Target, the phage head closure protein from Gemella: MPWNDEVILISEGKLIEDDLGQQEKTREELKVLCNEQSVVRSEFYQAARAGFKPQLILEIHSFENNNPFEVIFKNKKYSVIKEYTSKDITELTCEEIKNESR

Starting nanobody (VHH), numbered sequentially along the chain: QVQLQESGGGLVQAGGSLRLSCAASGNTSSIYSTGWYRQAPGKEREFVAGINRGGITGYADSVKGRFTISRDNAKNTVYLQMNSLKPEDTAVYYCAVRLRAIGRYGSSFDYWGQGTQVTVSS

This is the structural model for those sequences.
């Protein structure tokens, strides 16, 4: 039932300096509960007109939104192509990042 | 590592109030958010309320207007004030924290408390 799935939200971190004085850009990961939603026909066609192929819509609680550019869901990596927040729920529209080994 | 200690549960009459506490200790600087969840017998665990590091809160629809989540940073403690309690609020209440993992050196983790029983009699 709802809020039983987990997702890792990946957002851009801060520039940090290591012990050798080199600067690195960190990635921030946050594991949260989510709801999986189906991509309905209207959402698919609208995204396709903009050149995207959404395969996944996830709902997360807005207080846990770290503005992710990628998510990991059920061992697959997705690009976040749209974010919509309505009060306590943030909807992430996601496109699978495909491996080029095929 | 983070340890969580929940308190404040008990038996209360319908319409009454309780305040739950979730005290965090250990490496608390990595905590991004703290949430309250509940599980009644035979049901799946459900979200109740949460608060992030910036003070942004969220509530389940079933508790909006009745429950208030707050945080005392000096005590590393998150509170859940529960007013106008109903028998359907009866459950074991858990607090959980979401740890922010930083880049190539960390991984994302949650820590959960042991739970505290809230029983609301009619």
């Amino acid at each position: 039932m709802p809020w039983n799935d987990e997702v890792i939200l990946i957002s851009e971190g801060k520039l940090i300096e290591d012990d050798l004085g080199q600067q690195e850009k960190t990635r921030e990961e946050l594991k949260v509960l989510c709801n999986e939603q189906s991509v309905v026909r209207s959402e698919f066609y609208q995204a396709a007109r903009a050149g995207f192929k959404p395969q996944l819509i996830l709902e997360i609680h807005s207080f846990e939104n770290n503005n992710p550019f990628e998510v990991i869901f059920k061992n697959k990596k997705y690009s976040v192509i749209k974010e919509y927040t309505s009060k306590d729920i943030t909807e992430l529209t996601c496109e699978e990042i495909k491996n080029e080994s095929r | 590592q983070v340890q969580l200690q929940e308190s404040g549960g008990g038996l209360v009459q319908a319409g009454g109030s309780l305040r739950l506490s979730c005290a965090a200790s250990g490496n608390t600087s990595s905590i991004y958010s703290t949430g309250w969840y509940r599980q009644a017998p035979g049901k799946e665990r459900e979200f109740v309320a949460g608060i992030n590091r910036g003070g942004i809160t969220g509530y389940a629809d079933s508790v909006k207007g009745r429950f208030t989540i707050s945080r005392d940073n000096a005590k590393n403690t998150v509170y859940l004030q529960m007013n106008s309690l109903k028998p359907e609020d009866t459950a074991v209440y858990y607090c959980a924290v979401r740890l922010r993992a930083i880049g190539r050196y960390g991984s994302s983790f949650d820590y959960w408390g042991q739970g505290t029983q809230v029983t609301v009699s009619s």

The structures and effects described here come from structure prediction, and binding was never measured.

## Y32N

Y32, in the binder's CDR1, lay against target L30, E64 and N66 and hydrogen-bonded to the backbone of N65. With asparagine there, predicted affinity was lower, and the mutant could not be placed reliably on the target. The shorter side chain probably could not cover the same surface.

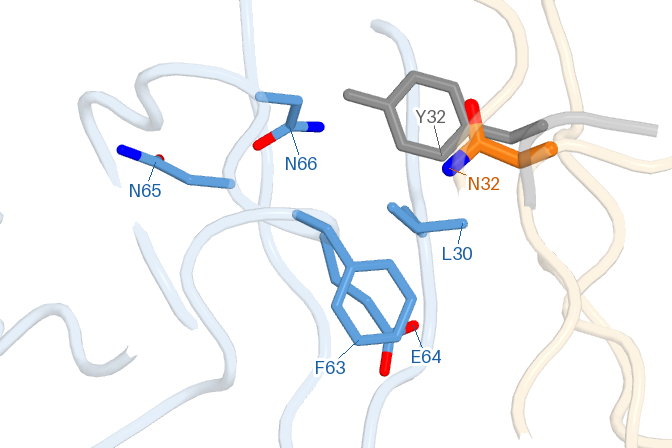
Y32N near target L30 and F63 to N66, with the old side chain gray, the new one orange and target residues blue. Throughout, dashed lines are the polar contacts of just the one model drawn; only those that persist from model to model count as bonds in the text.

## S33I+A101G+I102G

In CDR1, S33 touched target F63 and hydrogen-bonded to E64. In CDR3, A101 made a backbone hydrogen bond with target E29, and I102 rested on T26. The modelled interaction got weaker, with no dependable binding geometry. Losing the serine hydroxyl or loosening the loop with glycines could each be responsible.

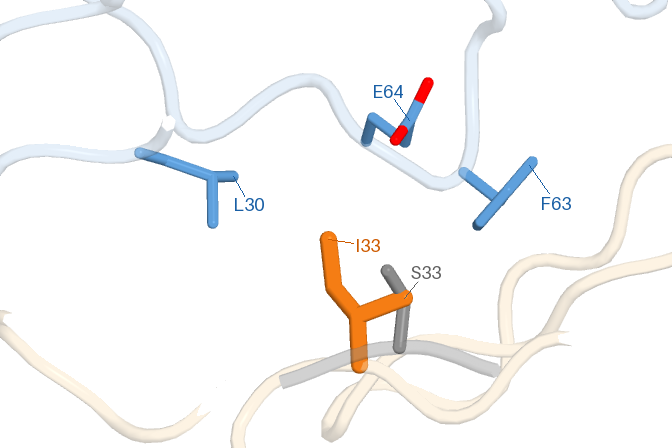
S33I beside target L30, F63 and E64.

## Y32Q+Y105S

Binder Y32 covered target L30, E64 and N66, while Y105 in CDR3 had no consistent contact. The pair gave a predicted loss and an uncertain pose. Removing the ring at 32 seems the likelier cause, although Y105 may have supported its loop.

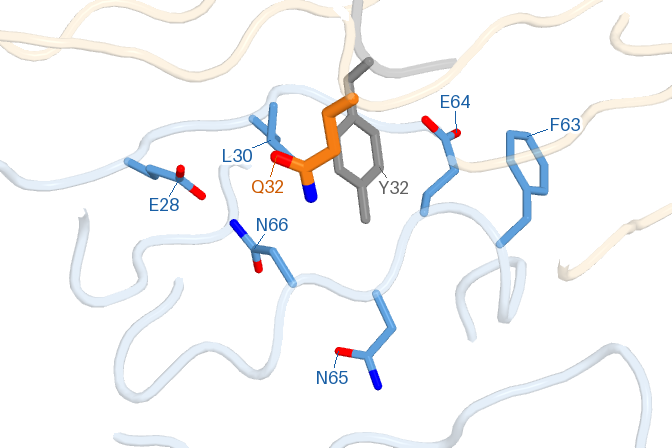
Y32Q among target E28, L30 and F63 to N66.

## S33T

This change added a methyl group to binder S33, which touched target F63 and hydrogen-bonded to E64. Predicted affinity fell, and no clear pose emerged. Threonine keeps a hydroxyl, so its branch may have crowded the site or turned that hydroxyl away from E64.

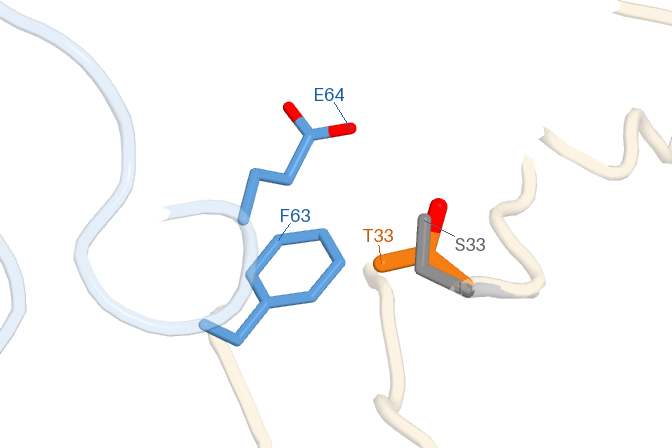
S33T next to target F63 and E64.

## Y32S

Serine replaced the binder tyrosine that spanned target L30, E64 and N66. The modelled interaction weakened and the mutant found no settled position. As with asparagine, a small polar group was apparently a poor substitute for a broad ring.

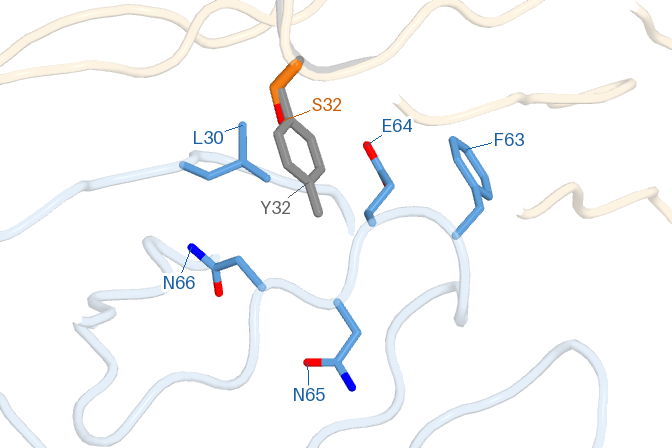
Y32S with target L30 and F63 to N66.

## N52M

N52, in the binder's CDR2, leaned on target F63 and hydrogen-bonded to its backbone. Methionine brought a predicted loss, leaving the pose unresolved. It could in principle lie against a phenyl ring, but it lacks the amide that probably fixed this contact in place.

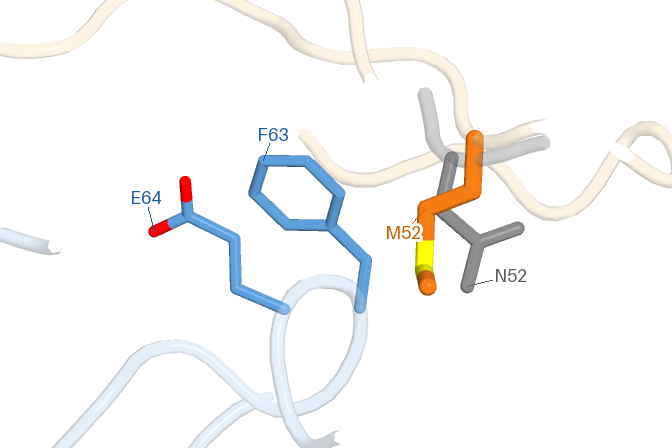
N52M beside target F63 and E64.

## D110Y

Binder D110, late in CDR3, sat close to the like-charged target E6. With tyrosine, predicted affinity was lower and the placement unreliable. Removing a repulsion might have been expected to help, so the starting contacts did not explain the result. The ring may have been too bulky.

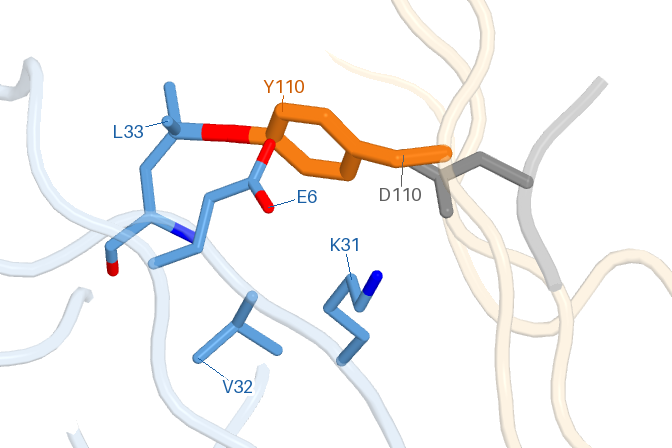
D110Y near target E6, K31, V32 and L33.

## R100H

R100 in CDR3 lay along target E28 and formed a salt bridge with it. Histidine weakened the modelled interaction, and no trustworthy pose remained. Being shorter and mostly neutral, it was probably unable to maintain the charge pair.

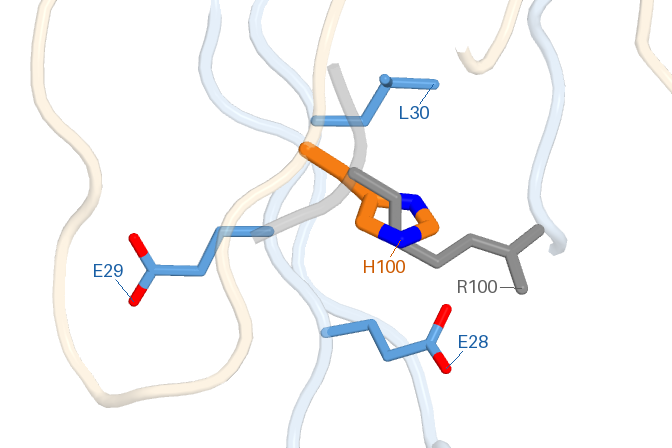
R100H with target E28, E29 and L30.

## G50Y

G50 in CDR2 only grazed target F63. Tyrosine produced a predicted loss, with no well-defined complex. Glycine may leave room for the target's ring, which a large side chain would compete for.

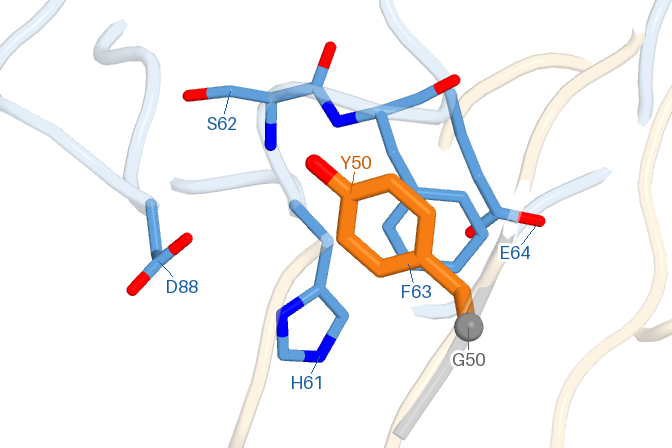
G50Y, laid onto the parent's pose, near target H61 to E64 and D88.

## L99F+G103L

Within CDR3, L99 brushed target E29 and L30, and G103 made a backbone hydrogen bond with R27. Predicted affinity dropped, and the mutant's position was uncertain. Either the added bulk or the loss of glycine's flexibility could have disturbed the loop's pairing with the target strand.

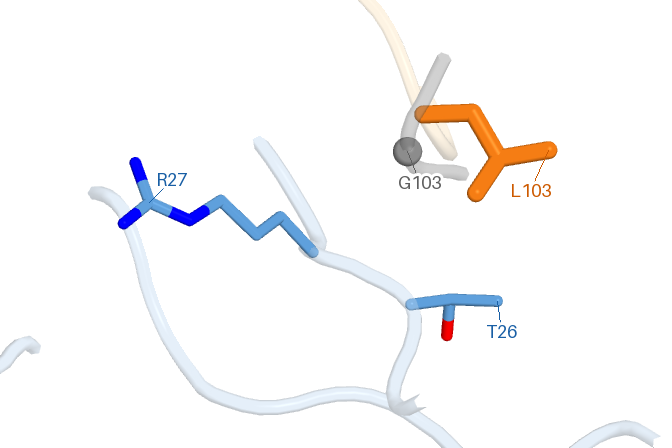
G103L beside target T26 and R27.

## S108P

S108 in CDR3 touched target L30 and K31 and hydrogen-bonded to the K31 backbone. Proline gave a large predicted gain, and this mutant became the parent sequence. P108 made only light contact with K31, the hydrogen bond was gone, and binder framework residue E44 now touched target P2. These contacts hardly explained so large an effect; proline may have stiffened CDR3 in a shape that suits the target.

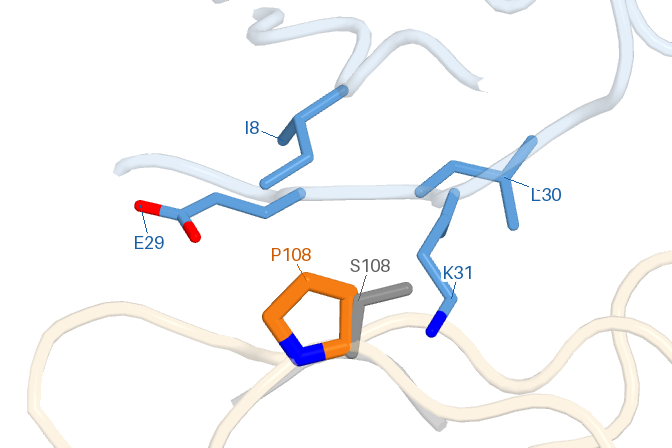
S108P among target I8, E29, L30 and K31.

## R53I+R98F+A101T

R53 in CDR2 had no lasting contact. In CDR3, R98 now touched target L30 and V32 while salt-bridging to E64, and A101 paired with the E29 backbone. Predicted affinity was higher, and all three changes were carried forward.

F98 gave up the salt bridge and settled against target V32 and L33. T101 kept the backbone bond, I53 made no regular contact, and binder E44 lost touch with target P2. An aromatic ring on that hydrophobic patch is a plausible source of the gain, though R98F was not tested alone.

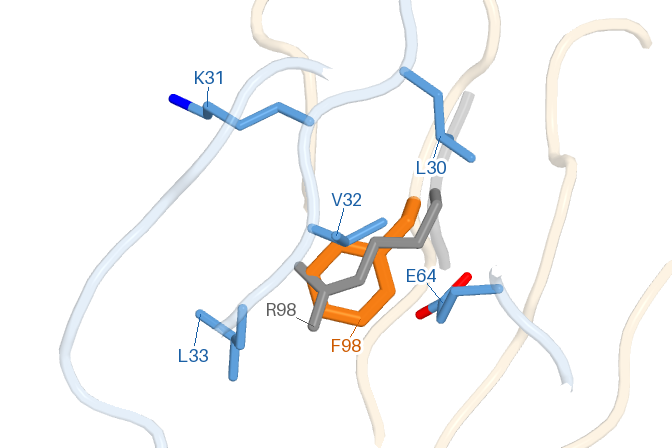
R98F with target L30 to L33 and E64.

## Y32L+N52M

Binder Y32 still covered target L30, E64 and N66, and N52 still hydrogen-bonded to the F63 backbone. The modelled interaction got much weaker, and the complex lost its defined geometry. Both positions had already proved sensitive, and the aromatic ring and the amide were probably both missed.

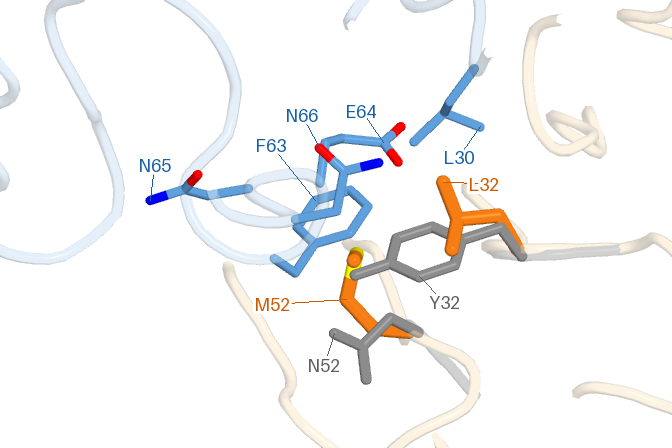
Y32L+N52M, laid onto the parent's pose, near target L30 and F63 to N66.

## Y59N+F109L

Y59 in CDR2 skimmed target D88, and F109 in CDR3 had no stable contact. Predicted affinity was essentially unchanged, so the parent sequence was kept. N59 still skimmed D88, while L109 and its neighbour D110 both reached target K31. Neither original ring appeared essential, and the added contacts brought no net benefit.

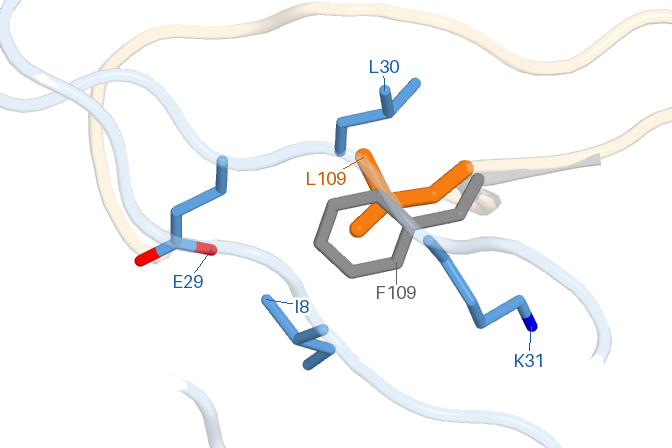
F109L near target I8, E29, L30 and K31.

## L99V+F109S

In CDR3, L99 lightly touched target E29, L30 and K31, while F109 stayed clear of the target. The modelled interaction got stronger, and this mutant became the parent sequence.

V99 kept the same light contacts, S109 brushed target K31, and binder D110 came against K31. That last contact had also appeared in the previous mutant without a gain, so it was an unlikely explanation by itself. Smaller side chains may have let the loop sit more comfortably, but the two changes could not be separated.

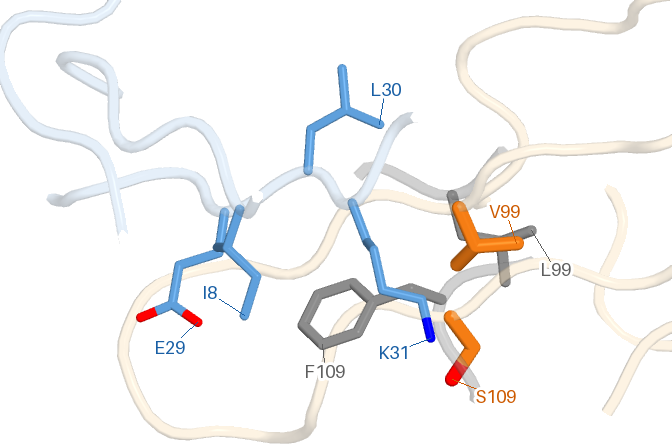
L99V+F109S with target I8, E29, L30 and K31.

## G50S+I56V+F98K

In CDR2, G50 grazed target F63 and I56 rested on it, while F98 in CDR3 covered target V32 and L33. The result was a large predicted loss with no reliable pose. Lysine put a charge by a hydrophobic patch, although arginine had been accommodated there earlier. Crowding at 50 or reduced cover of F63 by valine could also have contributed.

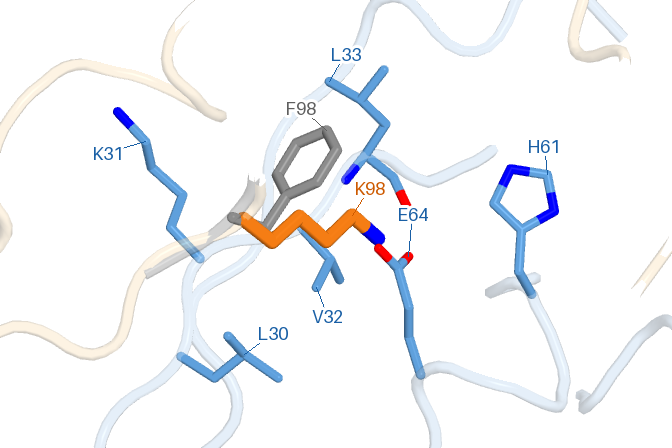
F98K, laid onto the parent's pose, near target L30 to L33, H61 and E64.

## S33D

Binder S33 touched target F63 and E64 and hydrogen-bonded to the latter. Aspartate lowered predicted affinity. D33 still touched both residues but set a negative charge beside E64 in place of the hydrogen bond, and binder framework residue Y37 lost its hydrogen bond to target H61. Repulsion was the likely cause.

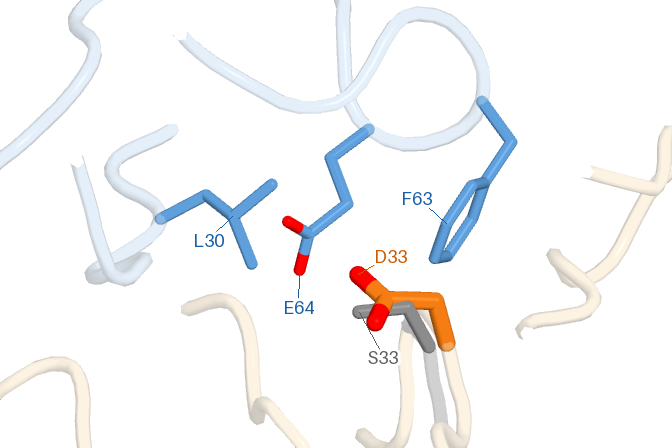
S33D beside target L30, F63 and E64.

## T101A

Binder T101 made a backbone hydrogen bond with target E29. Returning it to alanine left the modelled interaction about the same, and the parent sequence stayed. A101 made the same bond, which needs no side-chain atoms. This suggests that A101T had contributed little to the earlier gain from R53I+R98F+A101T.

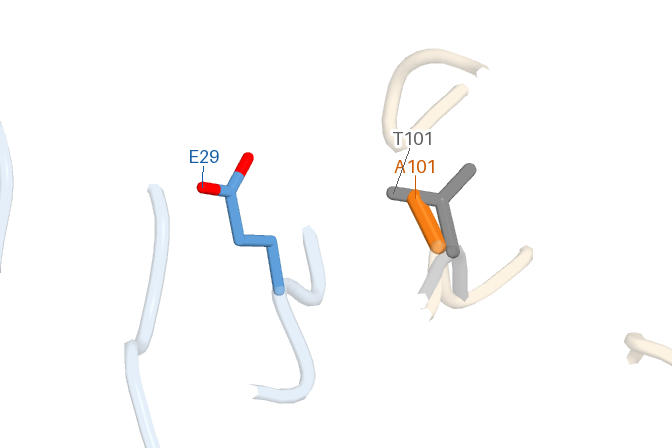
T101A next to target E29.

## Final design

The best design carried R53I+R98F+L99V+A101T+S108P+F109S. Its predicted affinity was much higher than that of the starting nanobody, and its modelled interface was moderately confident.

Final sequence: QVQLQESGGGLVQAGGSLRLSCAASGNTSSIYSTGWYRQAPGKEREFVAGINIGGITGYADSVKGRFTISRDNAKNTVYLQMNSLKPEDTAVYYCAVFVRTIGRYGSPSDYWGQGTQVTVSS

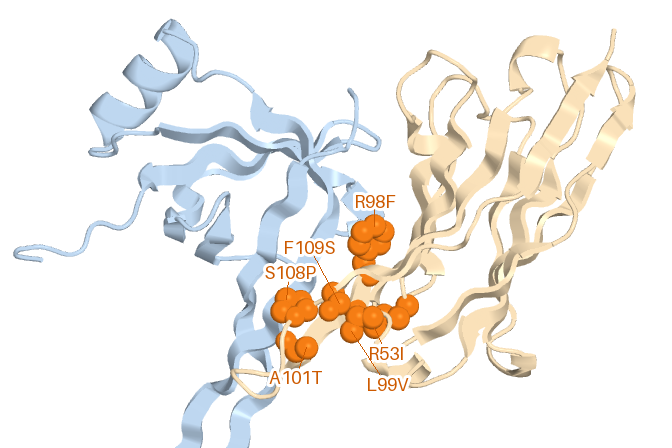
The final complex, with the target pale blue, the binder pale orange and side chains that differ from the start as orange spheres.

## What the target wants

Around target F63 and E64, the predictions favored keeping the binder's original residues: a broad ring at Y32, a small unbranched hydrogen-bond donor at S33 and an amide at N52 for the F63 backbone. F47 and I56 supplied hydrophobic cover for F63, with G50 probably leaving it room.

Along the target strand from T26 to L33, the predictions favored a CDR3 that paired through its backbone at 101 and 103 and offered R100 to target E28. Proline at 108 gave the clearest single predicted gain and ended up against target I8 and E29 to K31. The favored combinations also put an aromatic at 98, over target V32 and L33, and smaller residues at 99 and 109. In the final model, binder D110 salt-bridged to target K31 despite the nearby E6, binder K64 paired with target D88, and framework Y37, F47 and W112 together covered target W3, L33 and H61.

The predictions argued against small polar residues at 32, a branched or acidic residue at 33, methionine at 52, histidine at 100 and tyrosine at 50 or 110. Most of those mutants had no reliable pose, so the changes to avoid are clearer than the reasons for avoiding them.